A binder at this site on LolD, the ATP-binding protein of the lipoprotein-releasing system of Pseudomonadota, must cover exposed hydrophobic side chains on helices and loops while accommodating the acidic and basic residues among them. All structures and binding outcomes described here are computed, and none comes from an experiment.

Target sequence: MSNLIECRQVSYHYNSGKVETPVLEALNLSISSGESIAILGQSGCGKSTLLNLLGGMSQPSKGEVHLNGANLGKLSEDKITELRAQHLGFVYQFHHLLKDFSALDNVAMPLLIRGDDKQAALTSAGELLSKVGLQDRLDHRPAELSGGERQRVAIARALITQPSCLLADEPTGNLDARNAADVLGLMIELNQAQNSALVMVTHDKKIAQKMQRILILENGQLSES

Starting nanobody sequence: DVQLVESGGGLVQAGGSLGLSCAASGTTSKNYLMGWYRQAPGKQREMVATSFGGKLIKYADSAKGRFTISRDNAKNTVYLQMNSLKPEDTAVYYCNYMAIDQIGFPKEYWGQGTQVTVSS

This is the structural model for those sequences.
């Protein structure tokens, strides 16, 4: 089956007392193996909300999200966590690296969460950090790295499990233009080398244009560009 | 929410030992870090030792060789054995619990702290 992630009539709203504030309205979306998709929209339009639903970090108010054929709404929290660890990587605008751990430790952590042997996980993390140009930074903590270097660590962390899909939330939004271009190019290259799908939310049209499909998120709905 | 209960602090002479413990209760993730941070008067809070499931253990340089972190996973409890204590180790010691997920934001919880005072 070719659909990795599928949204079926997905709606999402916040509750504030008796008032519902709609964010997403009856969305349909299918993401296939190896596909790259940009979700383009203005700040505050629900891009991160959608990405969280795709990653199973929240549940829709209506409709269903399926990951690798499994309806996330019918699974326990533990089972959803297992599916995320197996199939998904995530890159955030603000990297969320563990500040007291080295670059090596941060990249190995998803493998340790998965239950891999410690030495095998550290070896794999070191090899991937070398591929992102950080072979001389393995034992550096996030505070000892530049913003671009920290984001490269975050990309390596997201890809170390060789996920079926990479979910990226404004992955270069906190970088200057030159660093942003370099980091974005690296992310796309490494993701393609793994034949992984890529879903990126962004407000930047130039970044979105590097993807195979561009979808516009506006007024709680998706449309083709 | 996770609740953390520390115990074991107190006053000790230089060269002595203390053991700290911290038990986590409430809703917990399967994947978490537990450990110890400290804050001396006039200084920033700093990591002392932390552990992920016994597989990954990190110590501050100031703690290596003198402090040992250990865990009882069945009780969600972490211990810090502090040996060869120095006046410089005087601080409030905080238990830290950090729920981690491969894709989600880490969630961090702190205990109320326990005072360790090392007299010269």
């Amino acid at each position: 089956m070719s659909n990795l992630i599928e949204c079926r009539q997905v709606s999402y709203h916040y509750n504030s007392g008796k008032v519902e504030t709609p964010v997403l309205e009856a969305l349909n979306l299918s993401i296939s193996s190896g596909e790259s998709i940009a979700i383009l929209g203005q700040s505050g339009c629900g891009k991160s909300t959608l990405l969280n639903l795709l990653g199973g970090m929240s549940q829709p108010s209506k409709g269903e999200v399926h990951l690798n054929g499994a309806n996330l709404g019918k699974l326990s929290e533990d089972k959803i966590t297992e599916l995320r660890a197996q199939h998904l990587g995530f890159v955030y605008q603000f990297h969320h690296l563990l500040k007291d751990f080295s670059a090596l430790d941060n990249v190995a952590m998803p493998l340790l969460i998965r239950g891999d042997d410690k030495q095998a996980a550290l070896t794999s993390a070191g090899e991937l950090l070398s591929k992102v140009g950080l072979q001389d930074r393995l034992d550096h903590r996030p505070a000892e790295l530049s913003g671009g270097e920290r984001q490269r660590v975050a990309i390596a962390r997201a890809l170390i499990t060789q996920p079926s899909c990479l979910l990226a939330d404004e992955p270069t939004g906190n970088l200057d233009a030159r660093n942003a271009a370099d980091v974005l190019g690296l992310m796309i290259e490494l993701n393609q080398a793994q034949n992984s799908a890529l879903v990126m939310v962004t407000h930047d049209k130039k970044i979105a244009q590097k993807m195979q499909r561009i979808l516009i998120l506006e007024n709680g709905q998706l449309s083709e560009s | 929410d996770v609740q953390l209960v520390e115990s074991g602090g107190g006053l000790v002479q230089a060269g002595g030992s203390l053991g700290l413990s911290c038990a986590a209760s409430g809703t917990t993730s399967k994947n978490y870090l537990m450990g110890w941070y400290r804050q001396a008067p006039g200084k920033q809070r700093e990591m002392v030792a932390t552990s992920f499931g016994g597989k990954l253990i990190k110590y501050a340089d100031s703690a290596k060789g003198r402090f040992t972190i250990s865990r009882d996973n069945a009780k969600n409890t972490v211990y810090l054995q502090m040996n060869s204590l120095k006046p410089e180790d005087t601080a409030v010691y905080y238990c830290n619990y950090m729920a981690i997920d491969q894709i989600g934001f880490p969630k961090e919880y702190w205990g109320q702290g326990t005072q360790v005072t090392v007299s010269s």

Numbering is sequential along each chain and follows no antibody scheme. Edited residues always belong to the binder. Each mutant is built from and compared with the reference, the best design so far, which is initially the starting nanobody.

## Ile100Arg

Ile100 in CDR3 rests against target Met109 and Ile113. With Ile100Arg, predicted affinity falls sharply. The arginine keeps only the Ile113 packing and lies near target Arg157, so charge repulsion probably compounds the loss of hydrophobic contact.

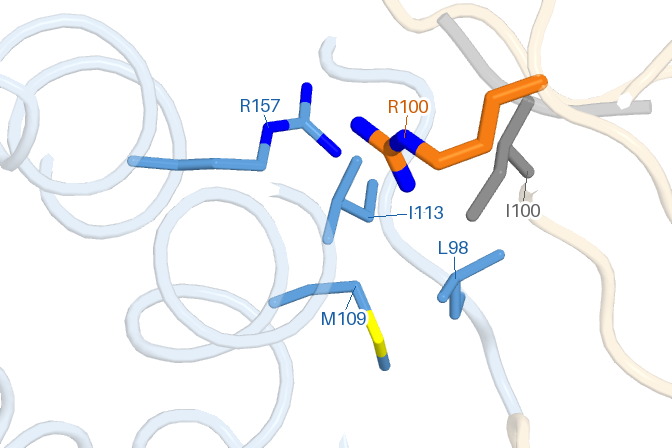
Ile100Arg beside Met109, Ile113 and Arg157, with the old side chain gray, the new one orange and target residues blue. Dashes in these pictures mark polar contacts in a single prediction; some don't hold up in repeat predictions, and the text doesn't count them.

## Phe52Leu

Phe52 in CDR2 covers target Met109, Leu112 and Ile113. Phe52Leu is predicted to be harmless, and the reference stands. Leucine only grazes Met109 and Leu112, but binder Ile103 now reaches Met109, which may compensate.

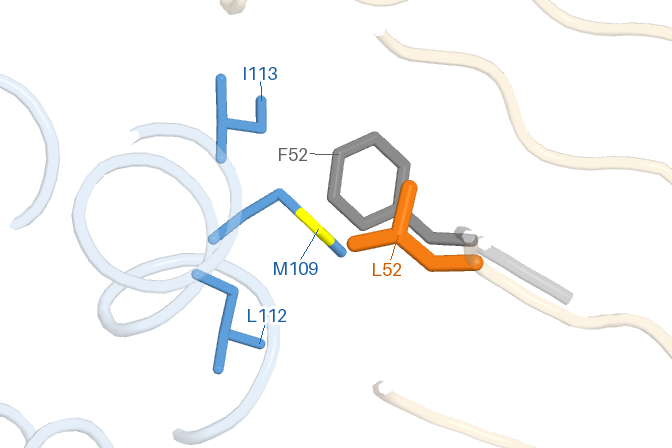
Phe52Leu with target Met109, Leu112 and Ile113.

## Leu56Tyr and Ile103Leu

Leu56 in CDR2 contacts target Phe101, Asp105 and Leu112, while Ile103 in CDR3 touches target Met57 and forms a backbone hydrogen bond to Tyr92. With both replaced, the modelled interface deteriorates greatly. Tyr56 hydrogen-bonds to Asp105, but the pose shifts, Leu103 merely brushes target Phe90, and backbone bonds to target Tyr92 and Lys118 disappear. Either edit could contribute.

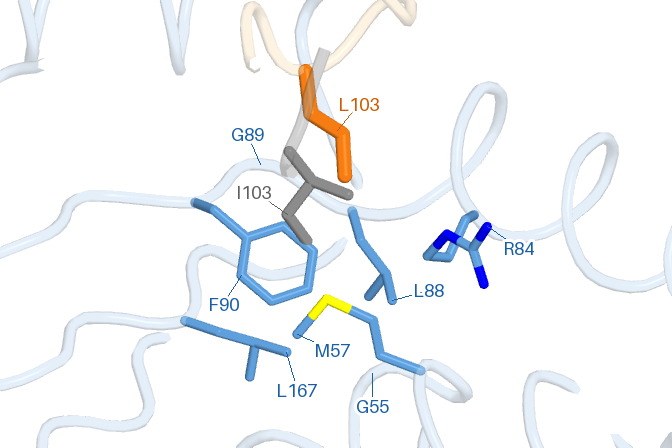
Ile103Leu with target Met57, Leu88 and Phe90.

## Phe105Asn

Phe105 in CDR3 lies against target Tyr92 and His96. The Phe105Asn mutant is expected to be a weaker binder. Asparagine retains only His96 and is perhaps too short to span both rings.

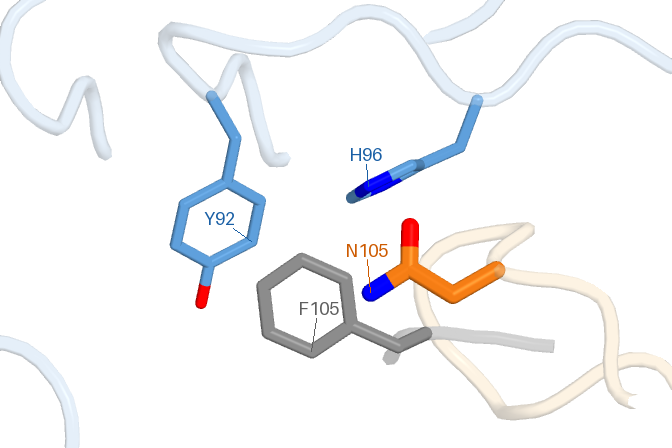
Phe105Asn with target Tyr92 and His96.

## Phe52Ala and Phe105Tyr

These edits remove the ring covering target Met109, Leu112 and Ile113 and add a hydroxyl to the ring beside target Tyr92 and His96. Predicted affinity falls. Ala52 reaches only Met109, and Tyr105 makes glancing contacts. Thinner packing at both positions seems to outweigh new hydrogen bonds elsewhere.

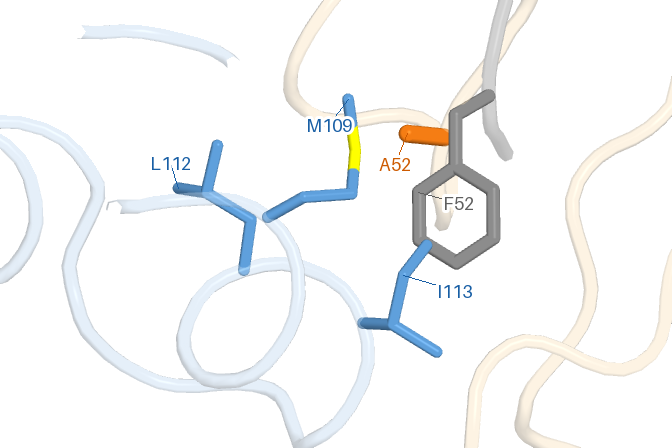
Phe52Ala with target Met109, Leu112 and Ile113.

## Phe52Met, Met98Phe and Phe105Gln

The same two phenylalanines change along with CDR3 Met98, which skims target Leu98. The combination is predicted to be very harmful. Met52 holds target Met109 and Ile113 but loses Leu112, and neither Phe98 nor Gln105 finds a stable partner. Lost packing is a likely cause, though no single edit can be blamed.

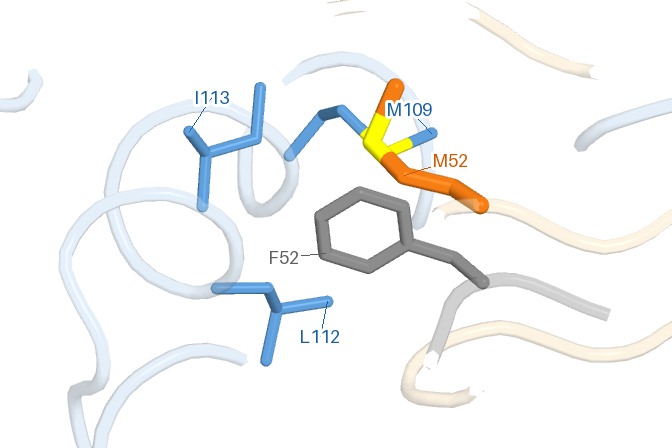
Phe52Met with target Met109, Leu112 and Ile113.

## Lys30Ser and Asp101Trp

Lys30 in CDR1 forms a salt bridge with target Asp78, and Asp101 in CDR3 lightly touches target Thr81. The modelled interface deteriorates in this mutant. Ser30 makes no lasting contact, and Trp101 only brushes target Thr81, Arg84 and Ile113, apparently too little to repay the lost bridge.

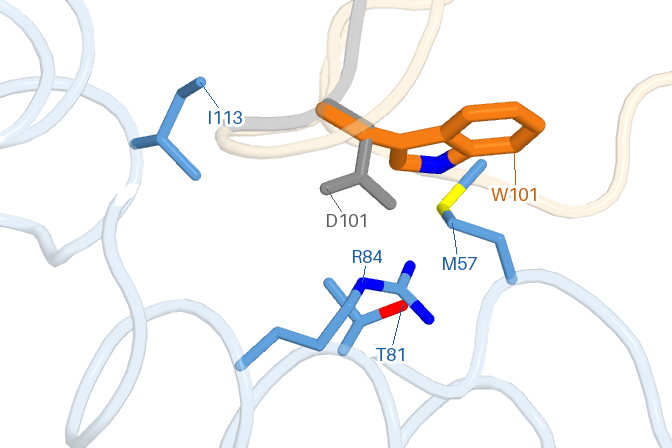
Asp101Trp with target Thr81, Arg84 and Ile113.

## Lys30Pro and Leu56Tyr

This mutant replaces the lysine paired with target Asp78 and the leucine on target Phe101, Asp105 and Leu112. A weaker binder is expected. Proline cannot form the salt bridge. Tyr56 again bonds to Asp105, and again binder Phe52 loses target Ile113 while binder Lys55 loses its backbone bond to target Lys118. The recurrence suggests that the bulky tyrosine displaces its CDR2 neighbors.

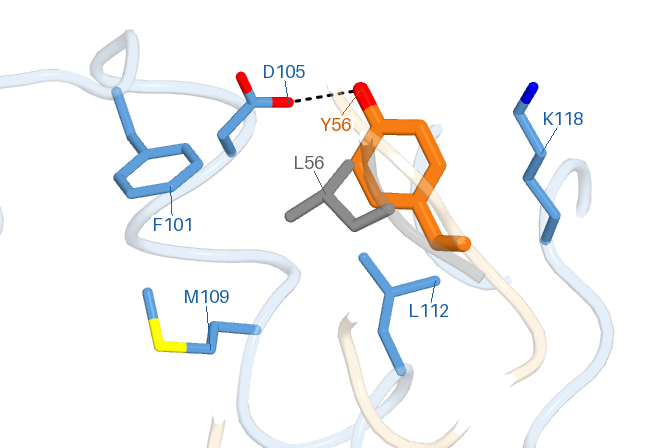
Leu56Tyr with target Phe101, Asp105, Leu112 and Lys118.

## Leu56Val, Ile100Val and Asp101His

Valines shorten Leu56, on target Phe101, Asp105 and Leu112, and Ile100, on target Met109 and Ile113, while histidine replaces the aspartate near target Thr81. Predicted affinity is essentially unchanged, and the edits are not kept. Val56 disengages, Val100 keeps Ile113, and His101 settles against Thr81. The pose shifts, and new contacts, including a salt bridge from binder Arg45 to target Asp100, may offset the losses.

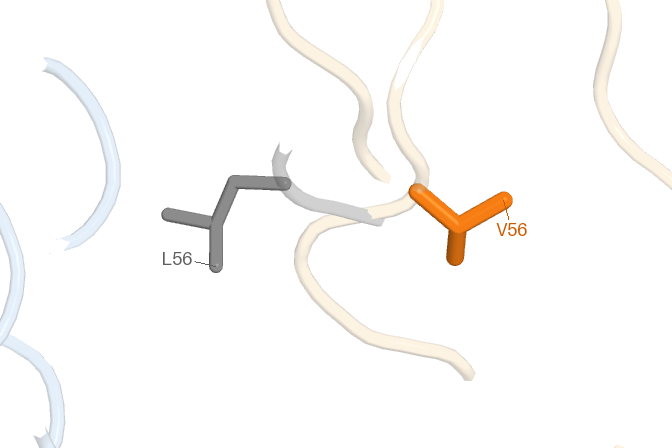
Leu56Val with the old binder laid onto the new pose, where no target residue is near enough to draw.

## Ile100Trp

Tryptophan replaces the isoleucine on target Met109 and Ile113. The edit is predicted to be harmful. Trp100 keeps both partners and adds target Leu98, so the contacts do not explain the result; the large ring may simply fit less well.

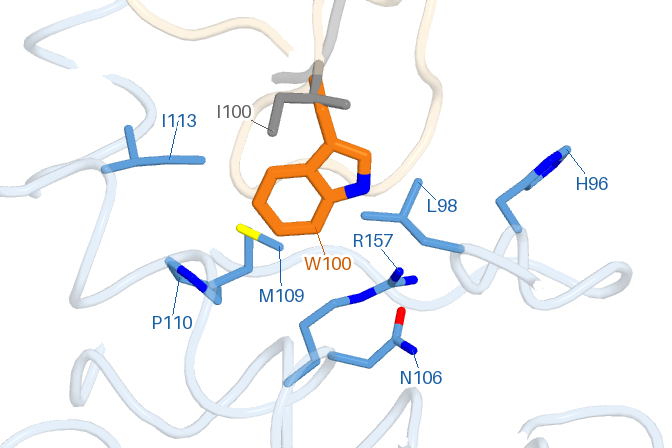
Ile100Trp with target Leu98, Met109 and Ile113.

## Ile103Leu

Here Ile103, which touches target Met57 and bonds through its backbone to Tyr92, changes alone. Predicted affinity falls. Leucine contacts target Met57 and Phe90, but the hydrogen bond is gone, suggesting that isoleucine's β-branched shape helps position the backbone.

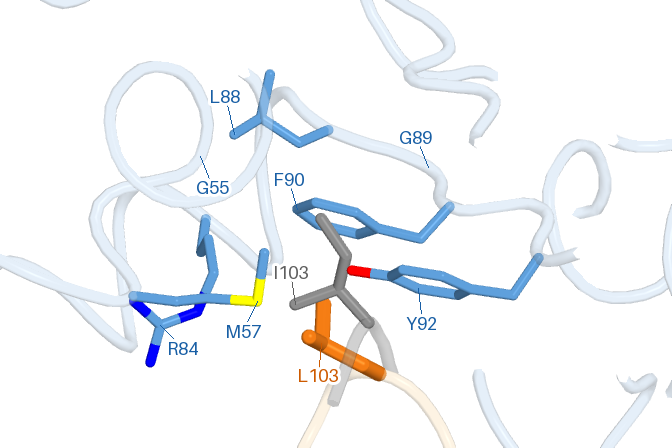
Ile103Leu with target Met57, Phe90 and Tyr92.

## Gln102Pro

Gln102 in CDR3 sits against target Ala85. With Gln102Pro, the modelled interface holds level and the reference stays. Proline meets target Ile113 instead, apparently an even trade.

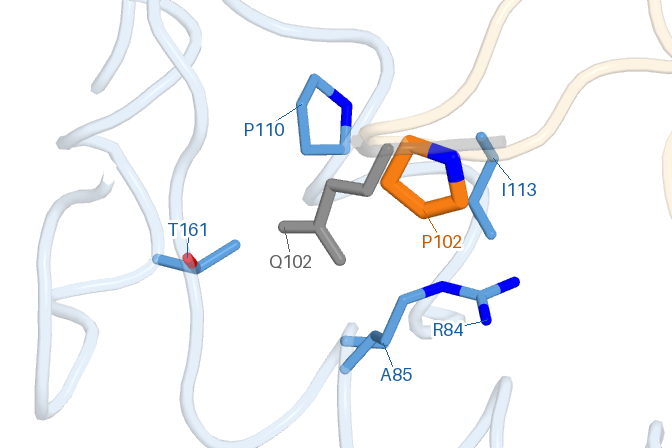
Gln102Pro with target Ala85, Pro110 and Ile113.

## Lys55Leu

Lys55 in CDR2 makes a backbone hydrogen bond to target Lys118. Predicted affinity rises with Lys55Leu, and this mutant becomes the reference. The bond persists and no clear new contact explains the gain, while binder Phe105 loses target His96. Removing a positive charge near Lys118 may help.

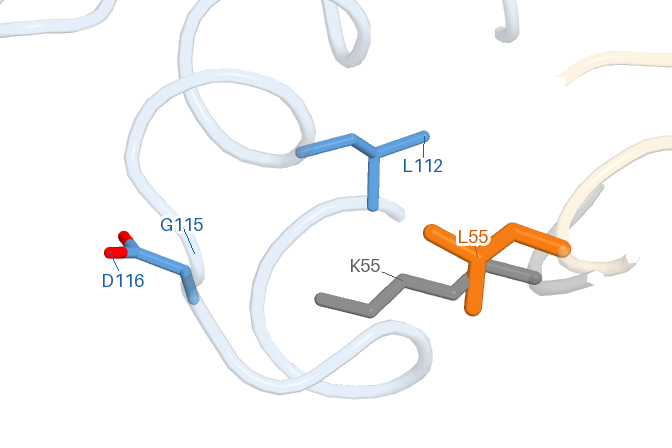
Lys55Leu with target Leu112, Gly115 and Asp116.

## Leu56Lys and Ile100Arg

Basic residues replace Leu56, on target Phe101, Asp105 and Leu112, and Ile100, on target Met109 and Ile113. The mutant is expected to be a far weaker binder. It cannot be placed reliably on the target, so its contacts are unknown. Burying two charges against largely hydrophobic surface is a plausible cost.

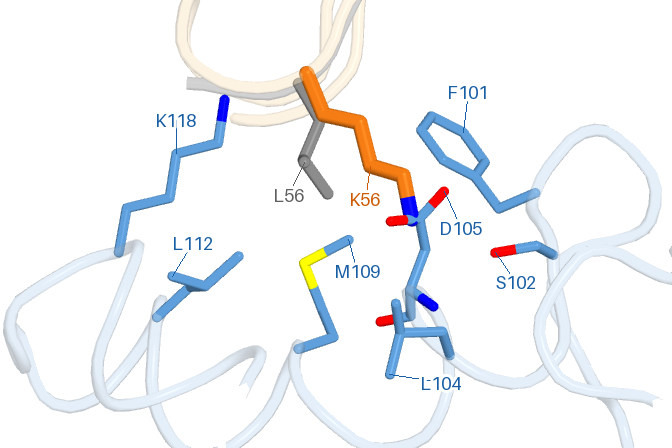
Leu56Lys laid onto the earlier design's pose, with target Phe101, Asp105 and Leu112.

## Gly104Met and Phe105Gln

In the current reference, CDR3 Gly104 only skims target Tyr92, His96 and Arg157, and Phe105 grazes target Asn52 and Met57. The modelled interface improves, and both edits are carried forward. Met104 lies against target Met109 and Arg157 and makes a backbone hydrogen bond to His96, while Gln105 contacts Tyr92 and His96. Methionine plausibly fills space that glycine leaves empty, although neither edit is tested alone.

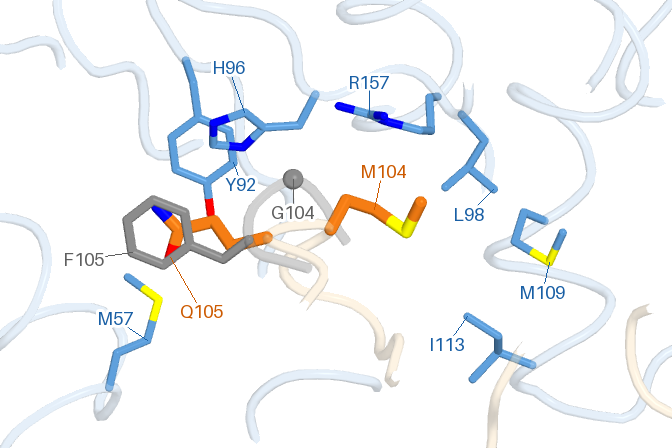
Gly104Met and Phe105Gln with target Tyr92, His96, Met109 and Arg157.

## Met98Ile, Gln102Ser and Pro106Gln

Within CDR3, Met98 brushes target Leu98, and Pro106 rests on target His96 and Leu98. Gln102 now touches target Ala85, Pro110 and Ile113 and bonds to the Pro110 backbone. Together the edits are predicted to be helpful, and all three enter the reference. Ile98 has no stable partner, Ser102 keeps only Ala85, and Gln106 hydrogen-bonds to the His96 backbone. Binder Gln105 moves from target Tyr92 and His96 to Met57. The new bond may outweigh the lost contacts, but the contributions cannot be separated.

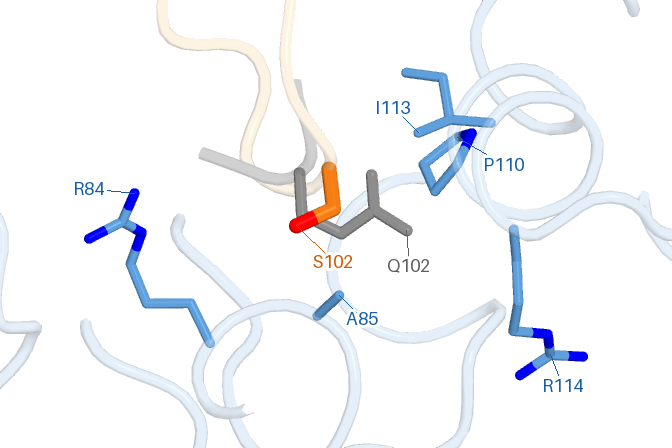
Gln102Ser with target Ala85, Pro110 and Ile113.

## Leu33Phe and Phe52Met

Leu33 in CDR1 contacts target Leu98 and Phe101, and Phe52 still covers target Met109, Leu112 and Ile113. Predicted affinity falls steeply when both change. Phe33 adds Met109, but Met52 keeps only that residue, binder Ile100 loses it, and binder Leu55 loses a contact with Leu112. Crowding around Met109 may disrupt the wider packing.

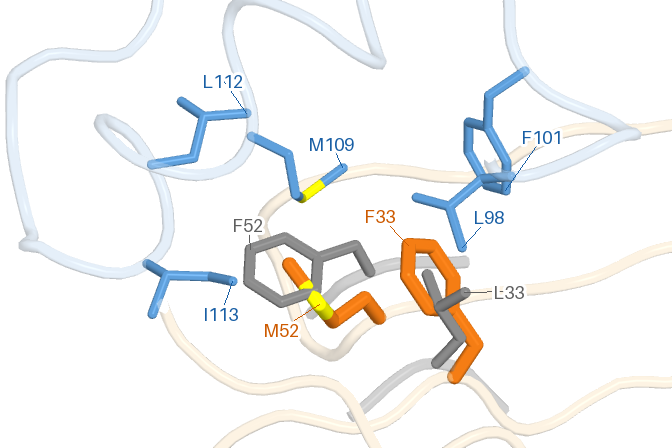
Leu33Phe and Phe52Met with target Leu98, Phe101, Met109, Leu112 and Ile113.

## What the predictions favor

The best design carries Lys55Leu, Met98Ile, Gln102Ser, Gly104Met, Phe105Gln and Pro106Gln. Its interface is confidently modelled, and it is expected to be a much stronger binder than the starting nanobody.

Final sequence: DVQLVESGGGLVQAGGSLGLSCAASGTTSKNYLMGWYRQAPGKQREMVATSFGGLLIKYADSAKGRFTISRDNAKNTVYLQMNSLKPEDTAVYYCNYIAIDSIMQQKEYWGQGTQVTVSS

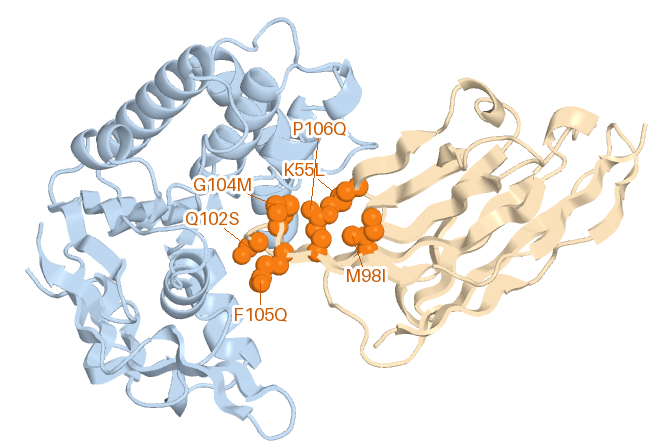
The final complex, with the target pale blue, the binder pale orange and side chains that differ from the start as orange spheres.

The predictions favor hydrophobic cover over target Met109, Leu112 and Ile113, supplied by binder Phe52, Leu55, Leu56, Ile100 and Met104. Leucine is tolerated at position 52, as are valines at 56 and 100 in one combination. Binder Leu33, Thr50 and Lys58 surround target Phe101, while Tyr37 and Lys58 provide polar partners for target Asp100 and Asp105, respectively. In CDR3, the models prefer isoleucine at 103, with its backbone bond to target Tyr92, and combinations in which Met104 and Gln106 bond to target His96.

They disfavor arginine or tryptophan at binder position 100, leucine at 103 and asparagine at 105. Combinations that put alanine or methionine at 52, put tyrosine or lysine at 56, or remove Lys30 also fare poorly. Overall, the site appears to favor closely fitting, uncharged side chains over its hydrophobic surface, placed so that the backbone hydrogen bonds survive.